Student: How can a minibinder grip a site that mixes greasy side chains, charges and strand backbone needing hydrogen-bond partners? The target is a bacterial ABC transporter domain-containing protein.

Target: MALNTKRRGNEPLFNMTVKENIMLDDEFTQEEFMKAVKKAKVDKFIGLLDEGYDTVVGERGSKLSDGQRQRVAIARALIRKPKILILDEATSGVDSQTEEEIFDELKEYEMTLIIISHRLSTIRKADKVILLKDGEIRGEGAHEELLKNSPIYREIIESQLVV

Starting binder: DDDELLELWRQQPAIVQVFISPGHLGIFDPDGVEFVPPPSEFPGLSPEERERAREFRFRLILEILRRILEKLNQ

Tutor: The starting binder pairs two strands with the target's and lays a helix alongside. All structures and binding effects here are computed estimates, untested by experiment. Each candidate carries binder swaps and is compared with the reference, the best design so far.

Student: What about p.Gly32Ser, just before the second strand, with p.Glu34Gln and p.Phe35Tyr within it?

Tutor: This ranks better and becomes the reference. Ser32 adds packing against target Lys83, while Gln34 keeps glutamate's contacts. Tyr35 reaches target Asn10 and hydrogen-bonds to Asp88, which phenylalanine's ring cannot do. That may help, though no swap is isolated.

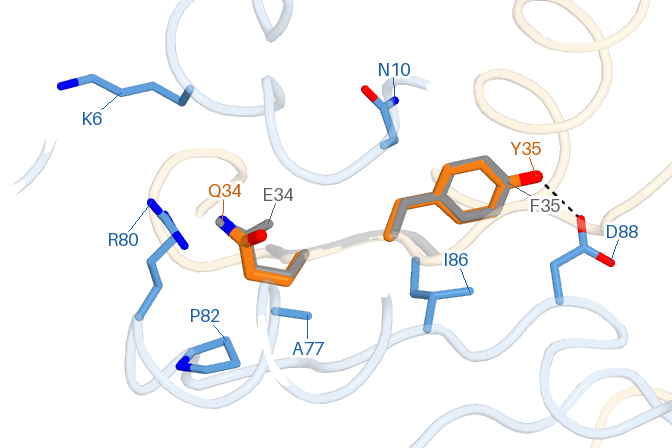
Binder swaps p.Glu34Gln and p.Phe35Tyr near target Asn10, Arg80 and Asp88, with old side chains gray, new ones orange and target residues blue. These views use one predicted model apiece and draw its polar contacts as dashes; the text follows the consensus of the predictions, so the two can differ.

Student: And p.Ile15Leu and p.Val16Leu in the first strand, p.Pro39Ala in a loop and p.Ile68Phe in the second helix?

Tutor: Predicted affinity is higher, so all four stay. Leu15 trades target Ser117 and His118 for Val129 and Leu131, and Leu16 adds target Ile114. Ala39 settles against target Gln70, and Phe68 extends to Glu140. Fuller hydrophobic packing plausibly contributes.

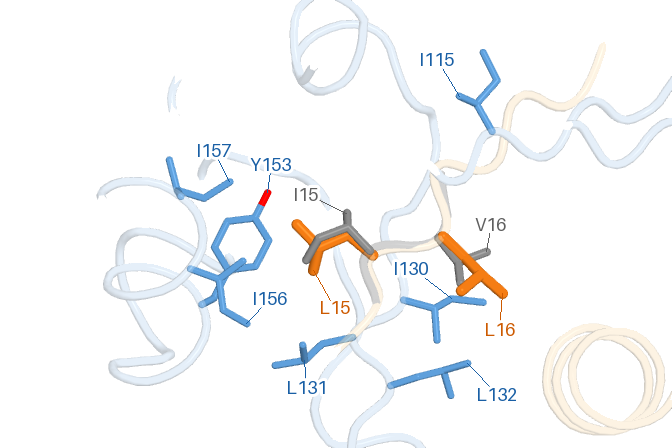
Swaps p.Ile15Leu and p.Val16Leu near target Leu131, Leu132 and Tyr153.

Student: What of p.Arg54Met and p.Arg67Tyr, both in the second helix?

Tutor: The pair ranks worse. Met54 removes a like charge near target Arg60 but finds no lasting contact. Tyr67 gives up a salt bridge to target Glu136 and only grazes Ile137, perhaps a poor exchange.

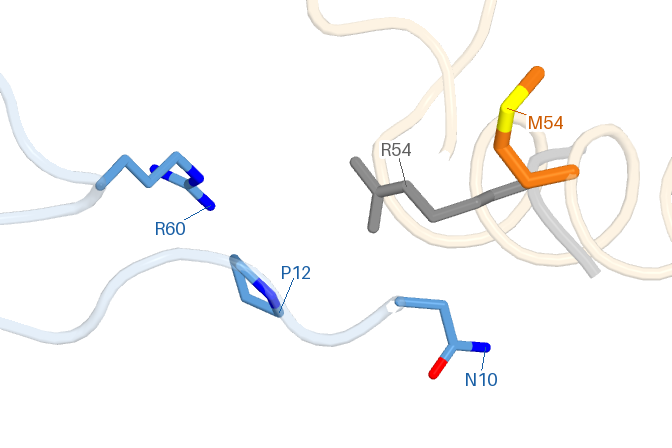
Swap p.Arg54Met near target Asn10, Pro12 and Arg60.

Student: Suppose we combine p.Phe19Leu, in the first strand, with p.Arg54Lys?

Tutor: That lowers predicted affinity. Phe19 touches target Phe103, Leu113, Ile115, Thr122, Lys125 and Ala126; leucine retains only Leu113 and Ala126, suggesting an underfilled pocket. Lys54, which just brushes target Asn10, may share responsibility.

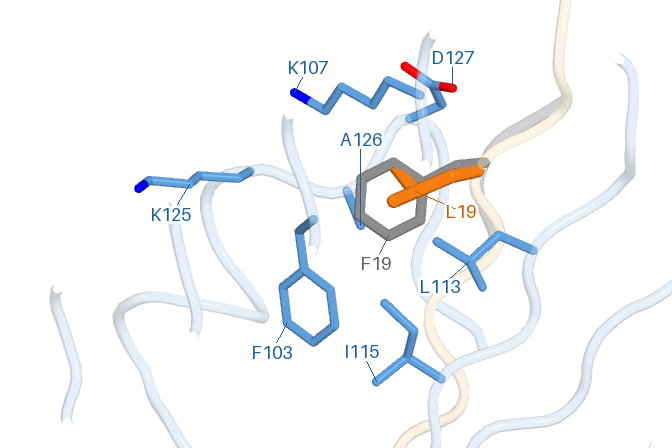
Swap p.Phe19Leu among target Phe103, Leu113, Ile115 and Ala126.

Student: How about p.Phe28Leu in a loop and p.Arg57Ile in the second helix?

Tutor: The ranking hardly moves, so the reference stands. Either residue at binder position 28 merely skims target Ile84. Ile57 loses the salt bridge to target Asp88, which seems dispensable here, although new hydrogen bonds elsewhere might compensate.

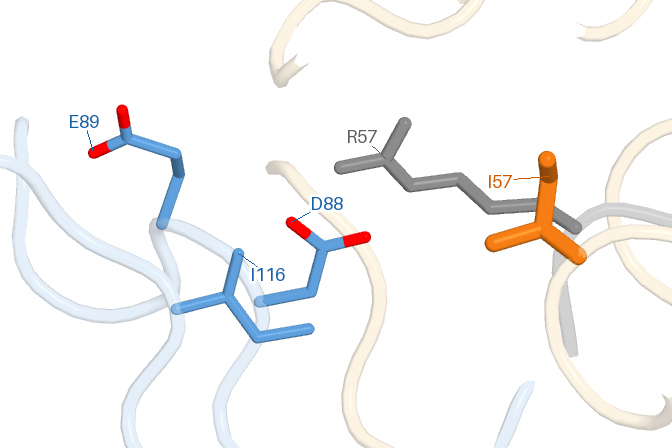
Swap p.Arg57Ile near target Asp88 and Glu89.

Student: And p.Arg10Ala in the first helix, with p.Ala14His in the first strand?

Tutor: These rank better and are carried forward. Ala10 loses arginine's packing on target Asp134 but bonds through its backbone to Gly135 as well as Asp134. His14 preserves the backbone pairing with target Leu132, so the contacts explain little about its role.

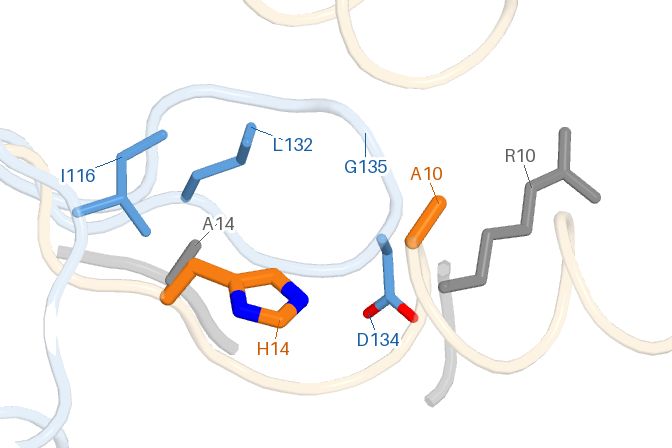
Swaps p.Ala14His and p.Arg10Ala near target Leu132, Asp134 and Gly135.

Student: What follows from p.Gln17Asn in the first strand, p.Ser21Pro just beyond it and p.Phe58Arg in the second helix?

Tutor: Predicted affinity is about level, and none is kept. The shorter Asn17 shifts its side-chain hydrogen bonds from target Thr122 and Ile123 to the backbone of Ile115 and Ser117. Pro21 loses a bond to target Thr112, and Arg58 abandons packing on Ile86. Gains and losses may cancel.

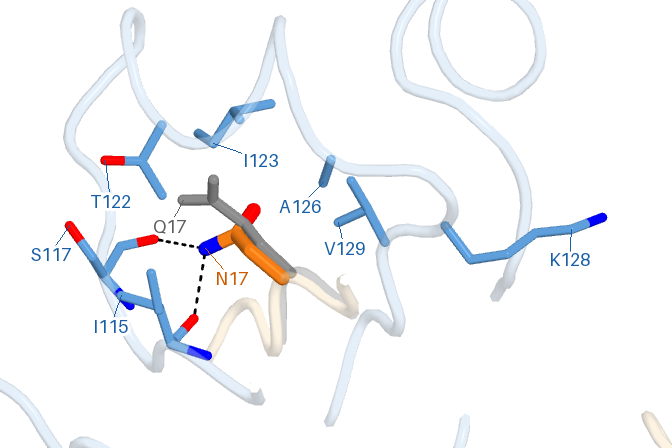
Swap p.Gln17Asn near target Ile115, Ser117 and Thr122.

Student: What happens with p.Leu15Pro and p.Ser32Gln?

Tutor: The candidate ranks far worse, and its pose shifts. Gln32 keeps serine's contacts, but Pro15 leaves target Val129, Leu131 and Tyr153, and binder Ala10 loses its backbone bonds. Proline lacks an amide hydrogen and constrains the backbone, so it probably suits this strand poorly.

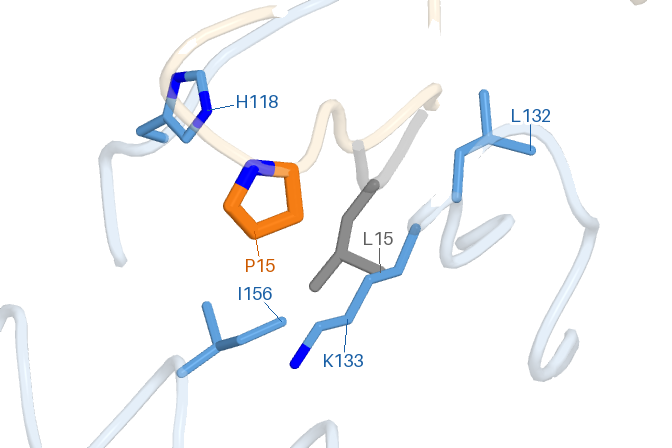
Swap p.Leu15Pro near target His118, Lys133 and Ile156, with the old binder laid onto the new pose.

Student: And p.Ile27Val in a loop, with p.Glu51Asp in the second helix?

Tutor: They rank about the same and are set aside. Ile27 scarcely meets target Ile84, so shortening it sacrifices little. Asp51 exchanges a salt bridge with target Arg7 for one with Arg60, apparently an even trade.

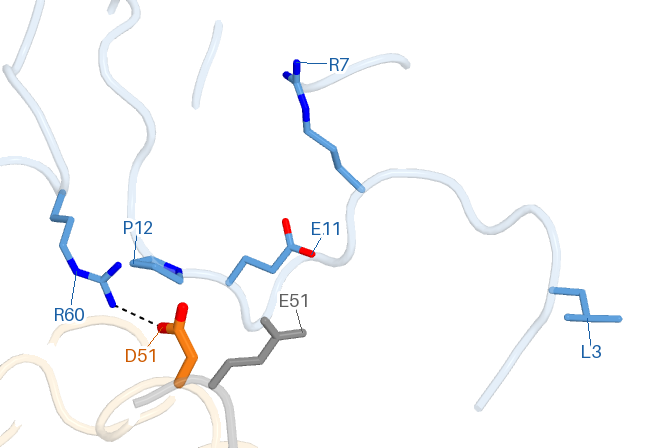
Swap p.Glu51Asp near target Arg7 and Arg60.

Student: How do p.Gln17Arg and, in the second helix, p.Ile61Val fare?

Tutor: Predicted affinity is far lower. Val61 still touches target Ile86 and Ile116. Arg17 loses the hydrogen bond to target Ile123 and brings positive charge near Lys107. Its bulk and charge are the likelier problem, though the pairing leaves that unproven.

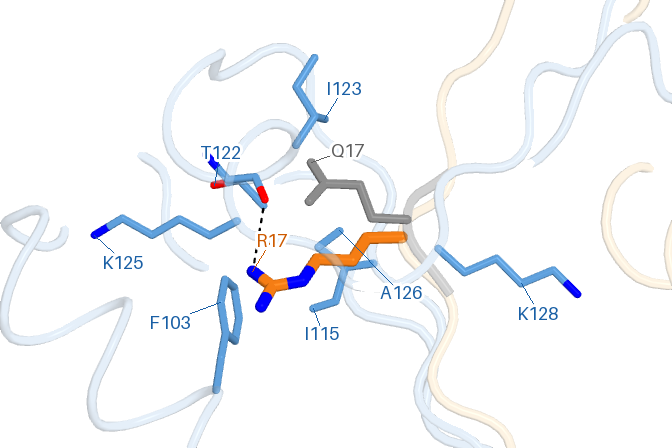
Swap p.Gln17Arg near target Ile115, Thr122 and Lys125.

Student: What about p.Phe19Met, p.Gln34Ile and p.Phe68Asp?

Tutor: Together they rank far worse. Met19 loses target Lys107 and Lys125. Asp68 gains a salt bridge to target Lys128, but surrenders the ring's packing and faces Glu140 with like charge. Ile34 adds target Leu85, so the two lost rings seem more suspect.

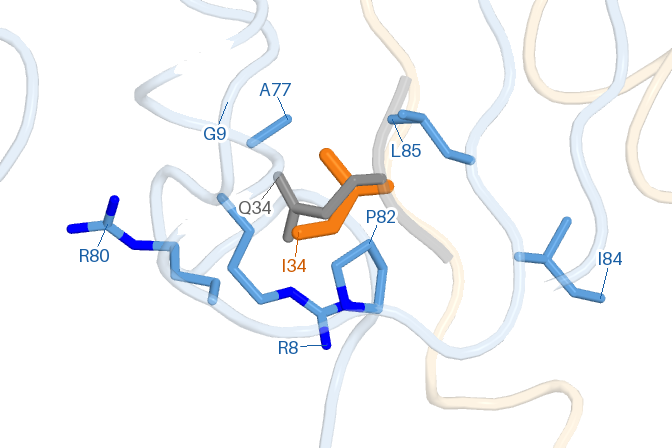
Swap p.Gln34Ile near target Ala77, Arg80, Pro82 and Leu85.

Student: And p.Gln17Asn with p.Leu65Val in the second helix?

Tutor: This combination ranks better, making it the reference. Asn17 again bonds to the backbone of target Ile115 and Ser117, and binder Leu15 pairs with Ser117. Val65 retains target Ile114. Asparagine may suit this polar niche, but its earlier level result shows that the accompanying swaps matter.

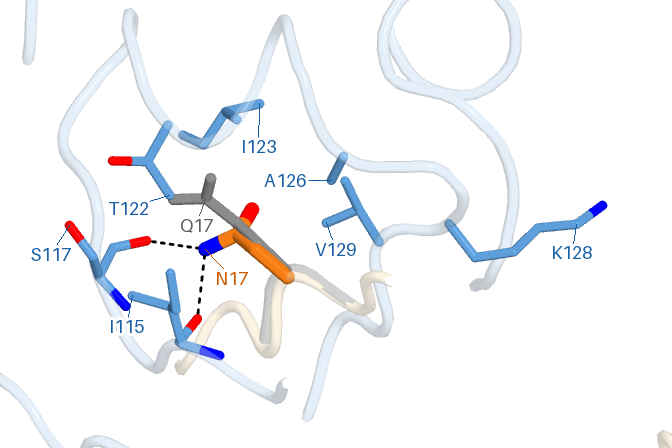
Swap p.Gln17Asn beside target Ile115, Ser117 and Ile123.

Student: What do p.Ser32Trp and p.Val33Asp do at the start of the second strand?

Tutor: They rank far worse, with no reliable pose to inspect. In the reference, Ser32 pairs with target Lys83 and Ile84, and Val33 rests against Ile84. Tryptophan could crowd the pairing, while aspartate would put charge against a greasy surface.

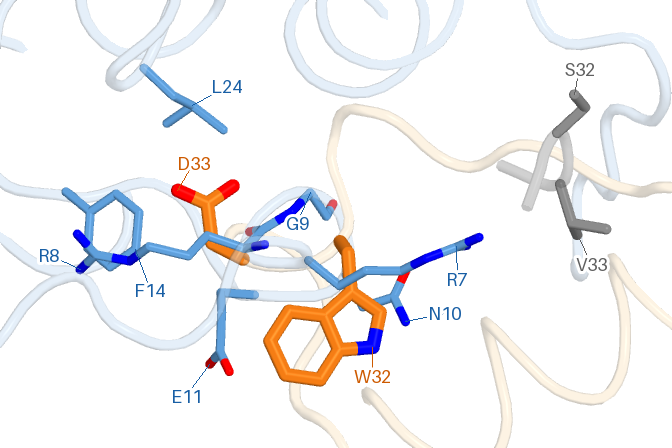
Swaps p.Ser32Trp and p.Val33Asp, laid onto the earlier design's pose, with target Arg7, Arg8 and Asn10.

Student: How about p.Gly26Pro in a loop, with p.Glu51Arg and p.Ile64Ala in the second helix?

Tutor: Predicted affinity is higher, and all three join the reference. Pro26 packs against target Thr112, which glycine hardly reaches. Previously unengaged, position 51 now meets target Glu11, and binder Arg54 forms a salt bridge to that glutamate. Ala64 still touches target Leu132 and Ile137. Loop stiffening and complementary charge may both help.

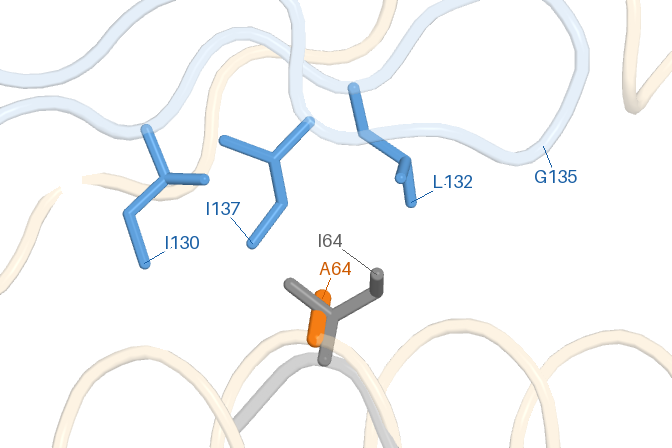
Swap p.Ile64Ala near target Leu132 and Ile137.

Student: And p.Leu16Met, with p.Arg57Lys, p.Phe68Lys and p.Lys71Arg along the second helix?

Tutor: That set ranks worse. Met16 loses target Ile114, Ile116 and Leu132. Lys57 preserves the bridge to target Asp88. Lys68 takes over the bridge to target Glu140 as Arg71 disengages, but sits near the positive Lys128. Thinner hydrophobic packing is one plausible cause.

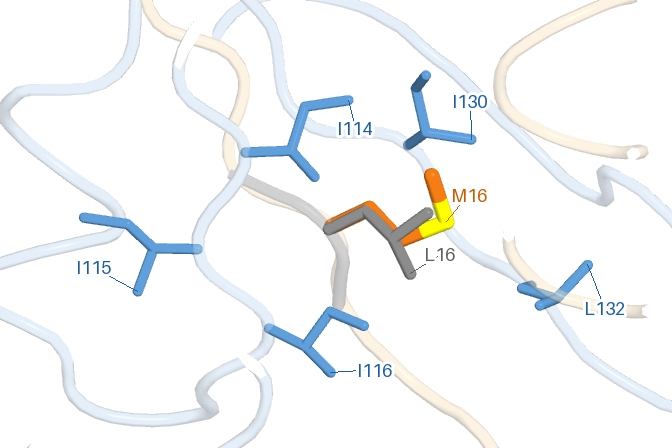
Swap p.Leu16Met near target Ile114, Ile116, Ile130 and Leu132.

Student: What about p.Ile20Leu, ending the first strand, and p.Ser21Pro?

Tutor: Predicted affinity is essentially unchanged, so neither stays. Leu20 keeps the backbone bond to target Asp127. Pro21 replaces hydrogen bonds to target Tyr109 and Met111 with packing on Met111 and Thr112, seemingly a fair exchange.

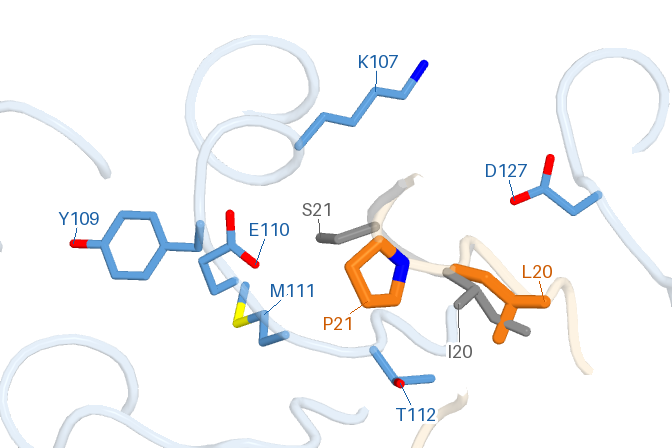
Swaps p.Ser21Pro and p.Ile20Leu near target Met111, Thr112 and Asp127.

Student: Which design is best overall?

Tutor: The reference completed by p.Gly26Pro, p.Glu51Arg and p.Ile64Ala. It ranks far better than the start, with a confidently predicted interface.

Final binder: DDDELLELWAQQPHLLNVFISPGHLPIFDPDSVQYVPPASEFPGLSPEERRRAREFRFRLILEAVRRFLEKLNQ

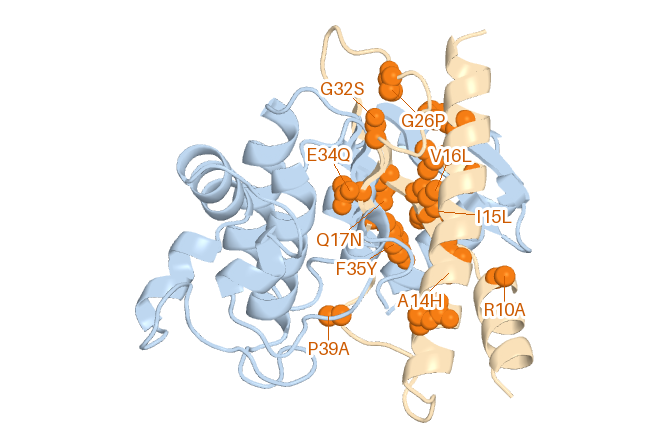
The final complex, with the target pale blue, the binder pale orange and side chains differing from the start as orange spheres.

Student: So what does this target want?

Tutor: The predictions favor two backbone-paired binder strands, at positions 14–20 and 33–36, though grouped swaps leave individual credit uncertain. On the binder, they favor leucines at 15 and 16 against the target's hydrophobic strands, a neutral amide at 17, and aromatic rings at 19 and 68. They also favor a small residue at 32, valine at 33, tyrosine at 35 bonding to target Asp88, and arginines at 51 and 54 near target Glu11. Swaps to avoid, judging by the lower-ranked candidates, include proline at 15, smaller or more flexible replacements at 16 and 19, charge at 17, 33 or 68, and tryptophan at 32.